Biochemist: The target is a MurR/RpiR family transcriptional regulator from Bacilli, possibly just one domain of it.

Target sequence: MSHNYLQKLLFPRRKHFNDTENLIADHLLKLGGDVVNKTLSSLSEEIGVSEATIFKFVKKIGFEGFQNFRISKFLLLQTSEKIFHTRVN

Starting minibinder: SRLRRVLRALRTFRARFAANPPRDTNPELFDAGVRHYQENRDVFAELEARHADEIAAVVRDAMERGLPHAGLIRYLGVLIRAAEEALQ

Predicted complex (target, then binder):
């Protein structure tokens, strides 16, 4: 249910994204759970857009802020992290 | 014991996290919590396994309601209870 949450959130909105917004969306989808470890500064450097632009995008897709987005991704990971932890060893 | 230290850390973190406003969560506090979680993944995996269905329900509810701050507090509560049970 929760492991493709961001893709499901973005899918109906992508037709309205400009090129920059699509760059950010693609990067966040590629990162998956690793986004929990990212700051706005590190994402800005990785994507090549300003921190303000990333912050605005996160709000546009329905989060109250970047920290709320990170908390949400952490929680979603917990429903699938058990599978990785148990099986990877 | 590592489990006792993890329990103390969970209680401390939950109290500090809950004291933050939902919209203004201290990123440094969250970063420290993630670091602690990653350093103790084996312990957290065992605690999560005890109540996996409840955790899934907590996460689902938090995402449906758009309340990730409250959701994390509830998640921590489940882990604390699991740790207390394991130490009995």
């Amino acid at each position: 249910m929760s492991h493709n949450y961001l893709q499901k959130l973005l899918f109906p909105r992508r037709k309205h994204f400009n090129d920059t917004e699509n760059l950010i969306a693609d990067h966040l989808l590629k990162l998956g759970g690793d986004v929990v470890n990212k700051t706005l500064s590190s994402l800005s450097e990785e994507i090549g857009v300003s921190e303000a632009t990333i912050f605005k995008f996160v709000k546009k897709i329905g989060f109250e802020g970047f920290q709320n987005f990170r908390i949400s991704k952490f929680l979603l990971l917990q429903t699938s992290e058990k599978i990785f932890h148990t099986r990877v060893n | 014991s590592r489990l006792r230290r993890v329990l103390r850390a969970l209680r401390t973190f939950r109290a500090r996290f809950a004291a933050n406003p939902p919209r203004d969560t201290n990123p440094e506090l969250f970063d420290a919590g993630v670091r602690h979680y990653q350093e103790n993944r084996d312990v957290f995996a065992e605690l999560e396994a005890r109540h996996a269905d409840e955790i899934a329900a907590v996460v689902r509810d938090a995402m449906e309601r758009g309340l990730p701050h409250a959701g994390l507090i509830r998640y921590l509560g489940v882990l604390i209870r699991a740790a207390e049970e394991a130490l009995q």

Every structure here is predicted, and every binding outcome is inferred from those structures rather than measured.

In the first trial, which direction does binding move with G33F+Y37K?

Structural biologist: Upward, in the prediction. Both mutations sit in binder helix 2. Gly33 has no stable contact, whereas Phe33 lies against the target's Phe74. Lys37 keeps the tyrosine's contact with Phe74 and its hydrogen bond to target Gln78, though not its packing against Gln78. The added aromatic contact may explain the gain, but neither mutation is tested alone. This variant becomes the parent sequence, on which further mutations are made.

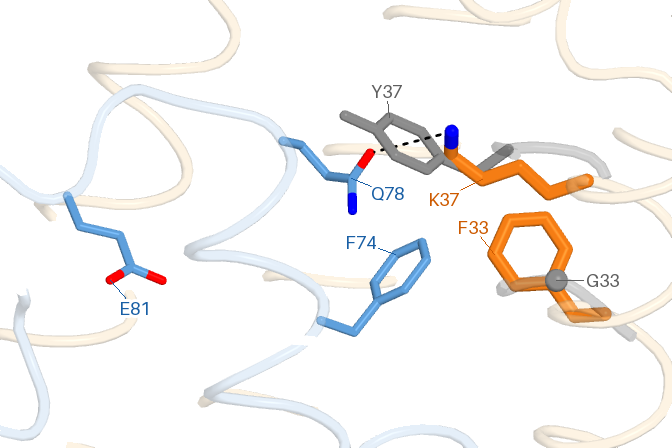
Y37K and G33F near target Phe74, Gln78 and Glu81, with old side chains gray, new ones orange and target residues blue. These views use one predicted model apiece and draw its polar contacts as dashes; only those that persist from model to model count as bonds in the text.

Biochemist: Does the G71F variant bind more tightly than the parent sequence?

Structural biologist: No, it is predicted to bind far less tightly, and is dropped. Glycine or phenylalanine, this helix 3 residue only grazes target Leu75, and binder Pro68 loses its contact with target Ser72. Perhaps a large ring cannot fit without disturbing its neighbors.

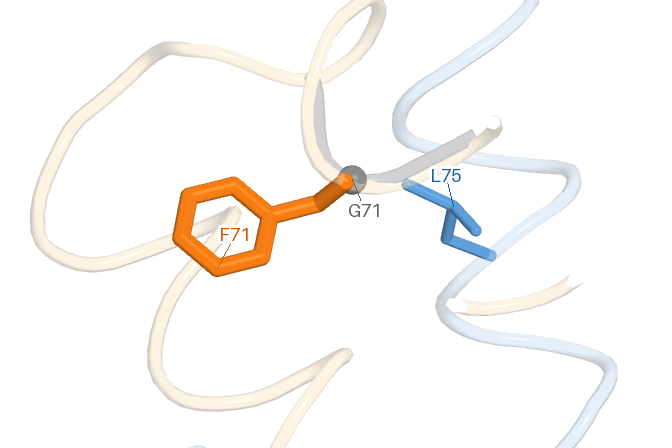
G71F beside target Leu75.

Biochemist: Does F30Y+R60K sacrifice binding strength?

Structural biologist: Yes, predicted strength falls, so the parent sequence stays. In helix 2, Tyr30 still meets target Arg70, Ile71 and Phe74 but trades Val36 for Gln67. Nearby, binder Pro27 loses target Gln67 and binder Val34 loses target Val36. Neither residue at position 60 makes a lasting contact here, so I suspect the added hydroxyl, although the pair leaves that unproven.

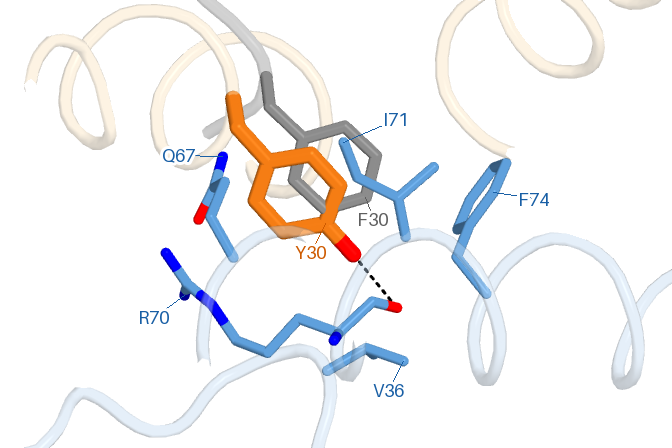
F30Y among target Val36, Gln67, Arg70, Ile71 and Phe74.

Biochemist: Would E48Y+L72T be a gain or a loss for binding?

Structural biologist: A large predicted loss, and the pair is discarded. In the parent sequence, Glu48 in helix 2 only brushes target Gln78, while Leu72 in helix 3 rests against target Ile71 and Phe74. The variant cannot be placed reliably, so its contacts are unknown. A shorter, polar threonine plausibly covers that hydrophobic patch poorly, but Tyr48 could contribute too.

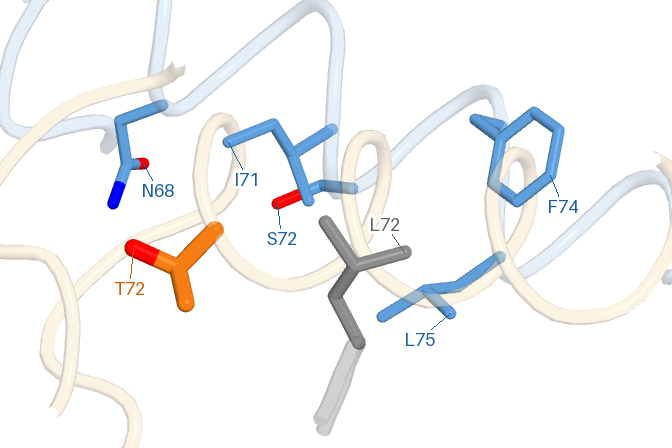
L72T overlaid on the earlier design's pose, near target Ile71, Phe74 and Leu75.

Biochemist: Can you tell me whether P68Y damages the interface?

Structural biologist: No, predicted binding likely holds, though the mutation is not adopted. Like the proline in helix 3, Tyr68 contacts target Asn68, Ile71 and Ser72. It also reaches target Phe63, with no evident benefit.

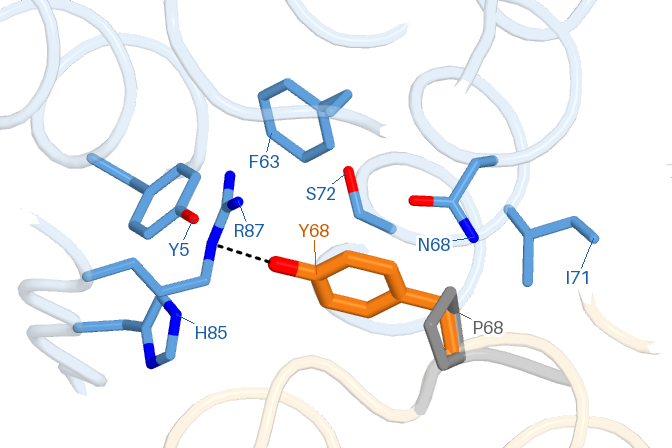
P68Y with target residues including Phe63, Asn68, Ile71 and Ser72.

Biochemist: What's the binding verdict on Y75R?

Structural biologist: Unfavorable: much weaker predicted binding, so Tyr75 stays. From helix 3, its ring lies against target Phe74, Leu75 and Gln78. With arginine, no trustworthy arrangement of the complex emerges. A flexible, charged side chain is probably a poor substitute for that broad aromatic surface.

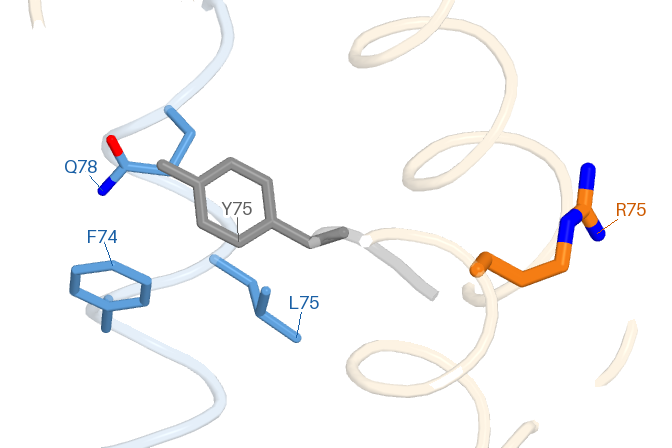
Y75R overlaid on the earlier design's pose, near target Phe74, Leu75 and Gln78.

Biochemist: Which way does binding move with E48K?

Structural biologist: Upward, as modelled, and Lys48 joins the parent sequence. Where glutamate hardly reaches target Gln78, lysine lies along it and forms a hydrogen bond. Further along helix 2, Ala56 meets target Glu81, and Arg60 gains a salt bridge to Glu81 and contact with target Ile83. These gains apparently outweigh binder Lys37 losing its hydrogen bond to Gln78 and binder Met63 parting from target Leu75.

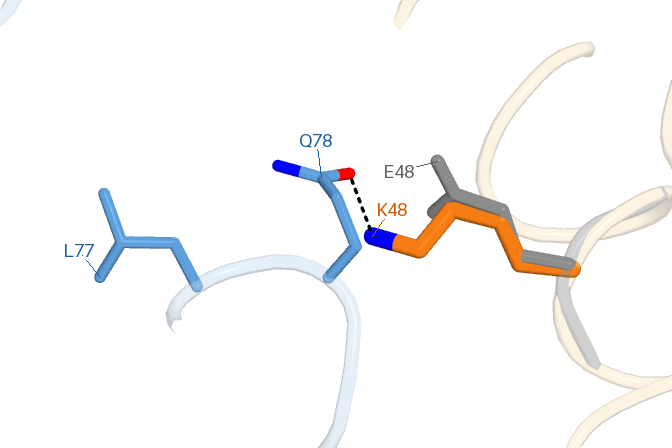
E48K beside target Leu77 and Gln78.

Biochemist: Does the F30N+E64W variant bind more tightly than this new parent sequence?

Structural biologist: No, far less tightly by prediction, and it is set aside. Binder Phe30 normally nestles among target Val36, Arg70, Ile71 and Phe74, while binder Glu64, also in helix 2, merely skims target Thr86 and Arg87. The variant has no dependable pose. Swapping the ring for a small polar amide is the likelier cause, though this trial does not isolate it.

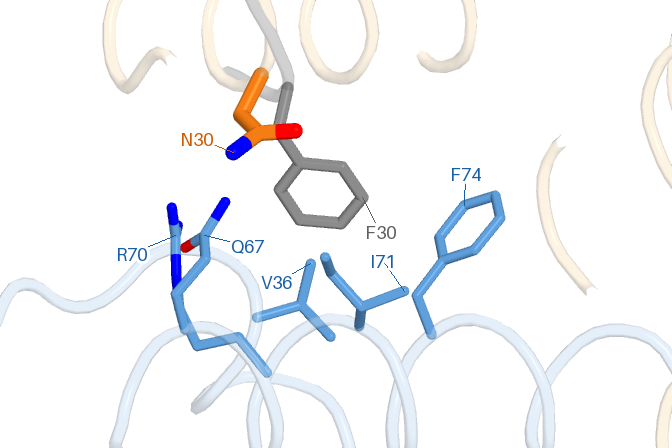
F30N overlaid on the earlier design's pose, near target Val36, Arg70, Ile71 and Phe74.

Biochemist: Does N26H+K48T give up binding strength?

Structural biologist: Yes, computed strength drops, and neither mutation is kept. Binder loop residue 26 stays at the fringe of target Gln67 either way. Thr48 loses the lysine's hydrogen bond and packing with target Gln78, although binder Lys37 regains its own bond there. Threonine may be too short, but binder Thr25 and Pro27 also lose Gln67, so the histidine may matter.

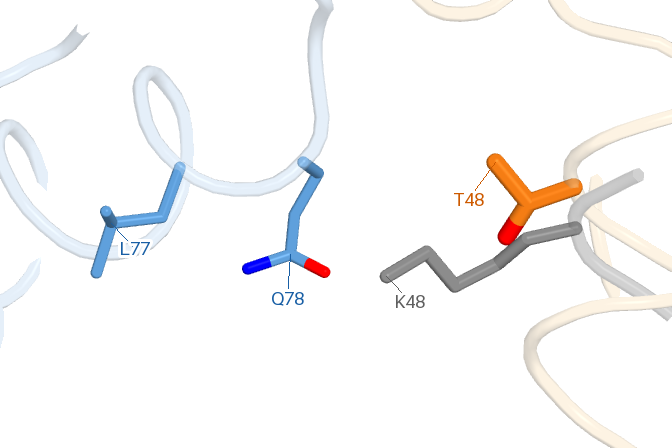
K48T beside target Leu77 and Gln78.

Biochemist: Would R23K be a gain or a loss?

Structural biologist: Neither one, the prediction says, so Arg23 remains. In this binder loop, lysine still touches the target's Glu64 but lacks the arginine's salt bridge. The hydrogen bond from binder Thr25's backbone to target Gln67 also goes, suggesting that neither interaction is essential.

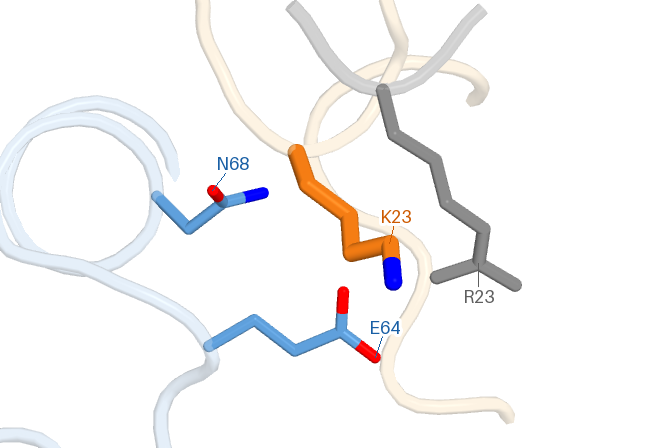
R23K near target Glu64 and Asn68.

Biochemist: Could you say whether K37Y+A56R damages the interface?

Structural biologist: Yes, predicted binding likely suffers, and the parent sequence stands. The restored Tyr37 touches target Gln78 as well as Phe74, while Arg56 meets target Thr79 in place of alanine's partner, Glu81. The binder shifts, its Ile55 leaves Gln78, and its Arg60 loses the salt bridge to Glu81. Bulk at position 56 may force that shift, but the mutations' effects cannot be separated.

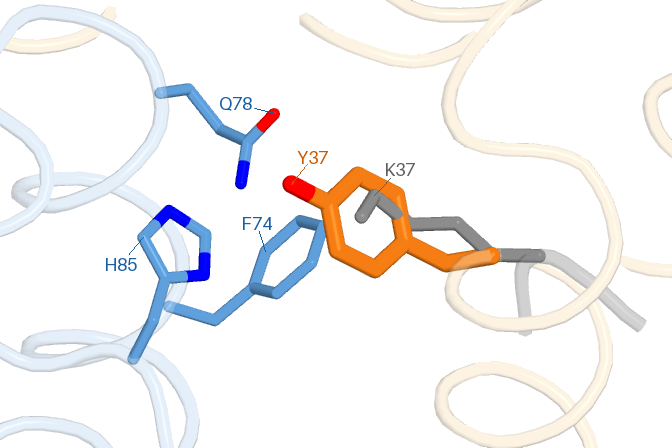
K37Y near target Phe74, Gln78 and His85.

Biochemist: What's the verdict on R23D?

Structural biologist: Indifferent: no real change in predicted binding, and it is not carried forward. Asp23 gives up the salt bridge to target Glu64 and only grazes target Gln67. The loop appears to compensate. Although binder Thr25 loses its contacts, binder Pro22 reaches target Ile71, and binder Asp24 touches target Phe55 and hydrogen-bonds to the backbone of target Phe66.

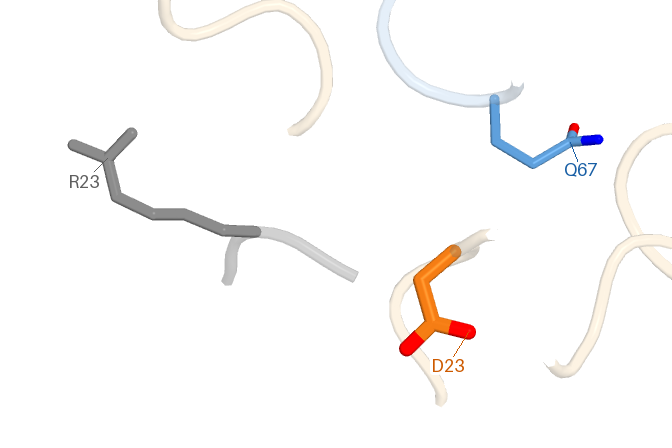
R23D near target Gln67, with the old binder overlaid on the new pose.

Biochemist: Where does binding move with M63Q?

Structural biologist: Downward, by prediction, so Met63 is retained. This helix 2 methionine fits among target Tyr5, Ser72, Leu76 and Ile83. Glutamine keeps Leu76 and hydrogen-bonds to Ser72, but loses Tyr5 and Ile83. The new bond apparently cannot repay the lost hydrophobic packing.

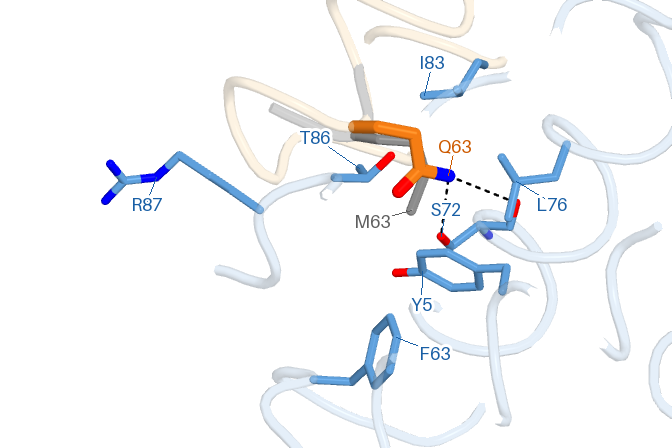
M63Q with target residues including Tyr5, Ser72, Leu76 and Ile83.

Biochemist: Does the F33L+E64L variant bind more tightly than the parent sequence?

Structural biologist: No, about as tightly in the model, and the parent sequence is unchanged. Leu33 scarcely reaches target Phe74, which the phenylalanine lies against, and Leu64 remains peripheral, near target Thr86. Binder Val59 gains contact with target Ile83. Either the ring at position 33 is dispensable here or other changes offset its loss.

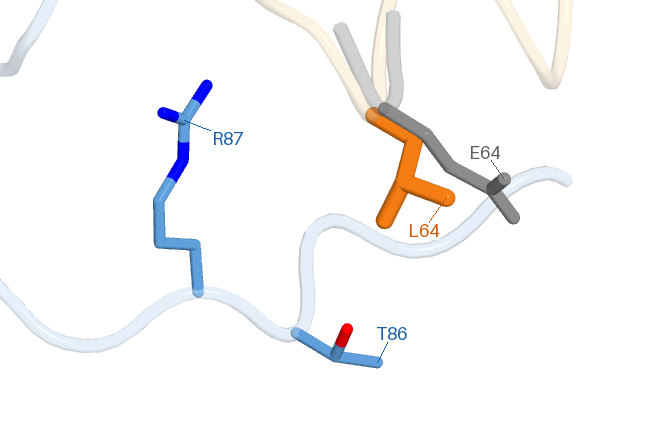
E64L near target Thr86 and Arg87.

Biochemist: Does E64D sacrifice binding strength?

Structural biologist: No, predicted strength is preserved, though the mutation is not kept. Aspartate retains the charge on a shorter side chain and skims target Phe84 and Thr86 instead of Thr86 and Arg87. There seems to be little contact to lose.

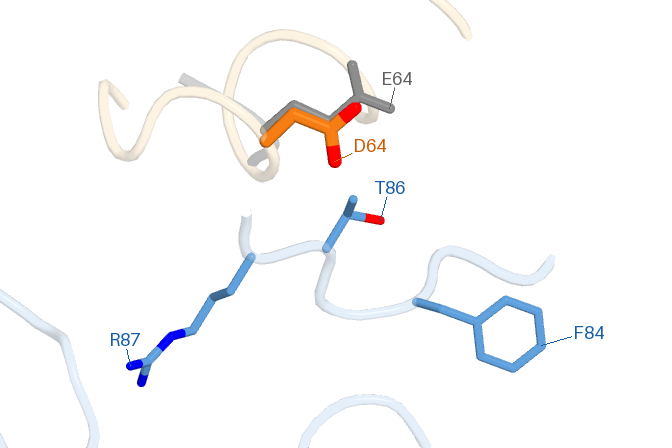
E64D near target Phe84, Thr86 and Arg87.

Biochemist: Would R60V+P68L be a gain or a loss?

Structural biologist: A predicted loss, so both are dropped. Leu68 keeps the proline's contacts with target Asn68, Ile71 and Ser72. Val60, however, loses the salt bridge to target Glu81 and the contact with target Ile83, and binder Lys48, Ala56 and Met63 each lose some packing. That points toward the missing arginine, without clearing the leucine.

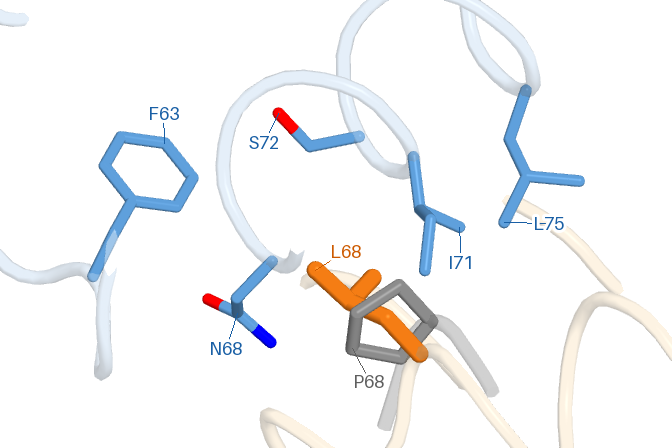
P68L with target residues including Asn68, Ile71 and Ser72.

Biochemist: Can you tell me whether I55Y+R60V harms the interface?

Structural biologist: Yes, binding is expected to suffer greatly, and the variant is rejected. Ile55 in helix 2 sits against target Gln78, whereas tyrosine only brushes target Thr79. Val60 finds target Arg87, but the bridge to Glu81 is again gone, and binder Met63 loses target Tyr5 and Ile83. The steeper fall than in the previous trial suggests that Tyr55 adds a cost of its own.

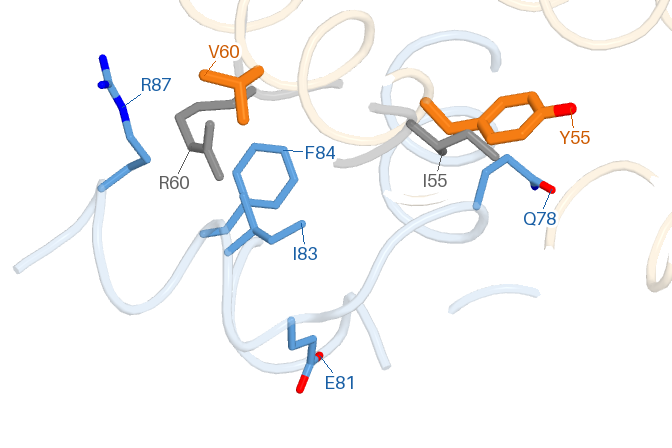
R60V and I55Y near target Gln78, Glu81, Ile83 and Arg87.

Biochemist: What's the binding verdict on E64Y?

Structural biologist: Indifferent: no real change is predicted, so the binder keeps Glu64. Tyrosine replaces glancing contacts at target Thr86 and Arg87 with packing against target His85, which seems to add little.

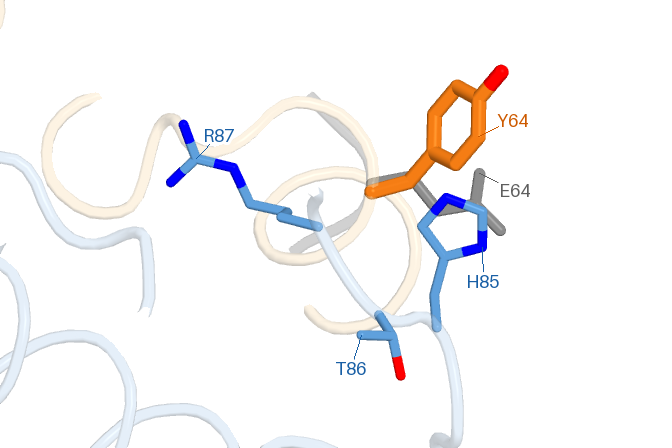
E64Y near target His85, Thr86 and Arg87.

Biochemist: Which design is best overall?

Structural biologist: The one carrying G33F+Y37K+E48K. Its predicted binding is far better than the starting design's, and its interface is modelled with confidence.

Final sequence: SRLRRVLRALRTFRARFAANPPRDTNPELFDAFVRHKQENRDVFAELKARHADEIAAVVRDAMERGLPHAGLIRYLGVLIRAAEEALQ

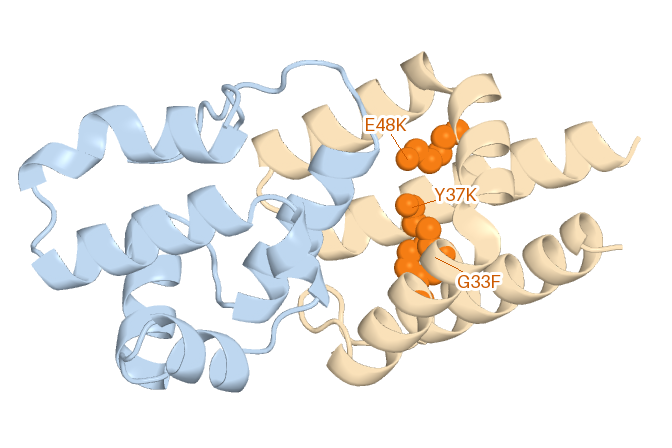
The final complex, with the target pale blue, the binder pale orange and side chains that differ from the start as orange spheres.

Biochemist: So what does this target want from a binder?

Structural biologist: The predictions favor hydrophobic coverage of the target helix bearing Ile71, Phe74, Leu75 and Leu76. On the binder, that means aromatic Phe30 and Tyr75, aliphatic Leu72 and Val59, and flexible, nonpolar Met63. Single mutations support Tyr75 and Met63, whereas Phe30 and Leu72 rest on paired mutations and Val59 on contacts alone.

Beside that core, they favor long, positive side chains: Lys48 reaching target Gln78, with Ile55 alongside, and probably Arg60 pairing with target Glu81. Phe33 and Lys37 help as a pair near target Phe74. Binder positions 23 and 64 tolerate varied chemistry, and position 68 accepts tyrosine.

They disfavor a bulky ring at binder position 71, polar or charged replacements in the hydrophobic core and, less certainly, larger residues at 55 and 56 or short ones at 48 and 60.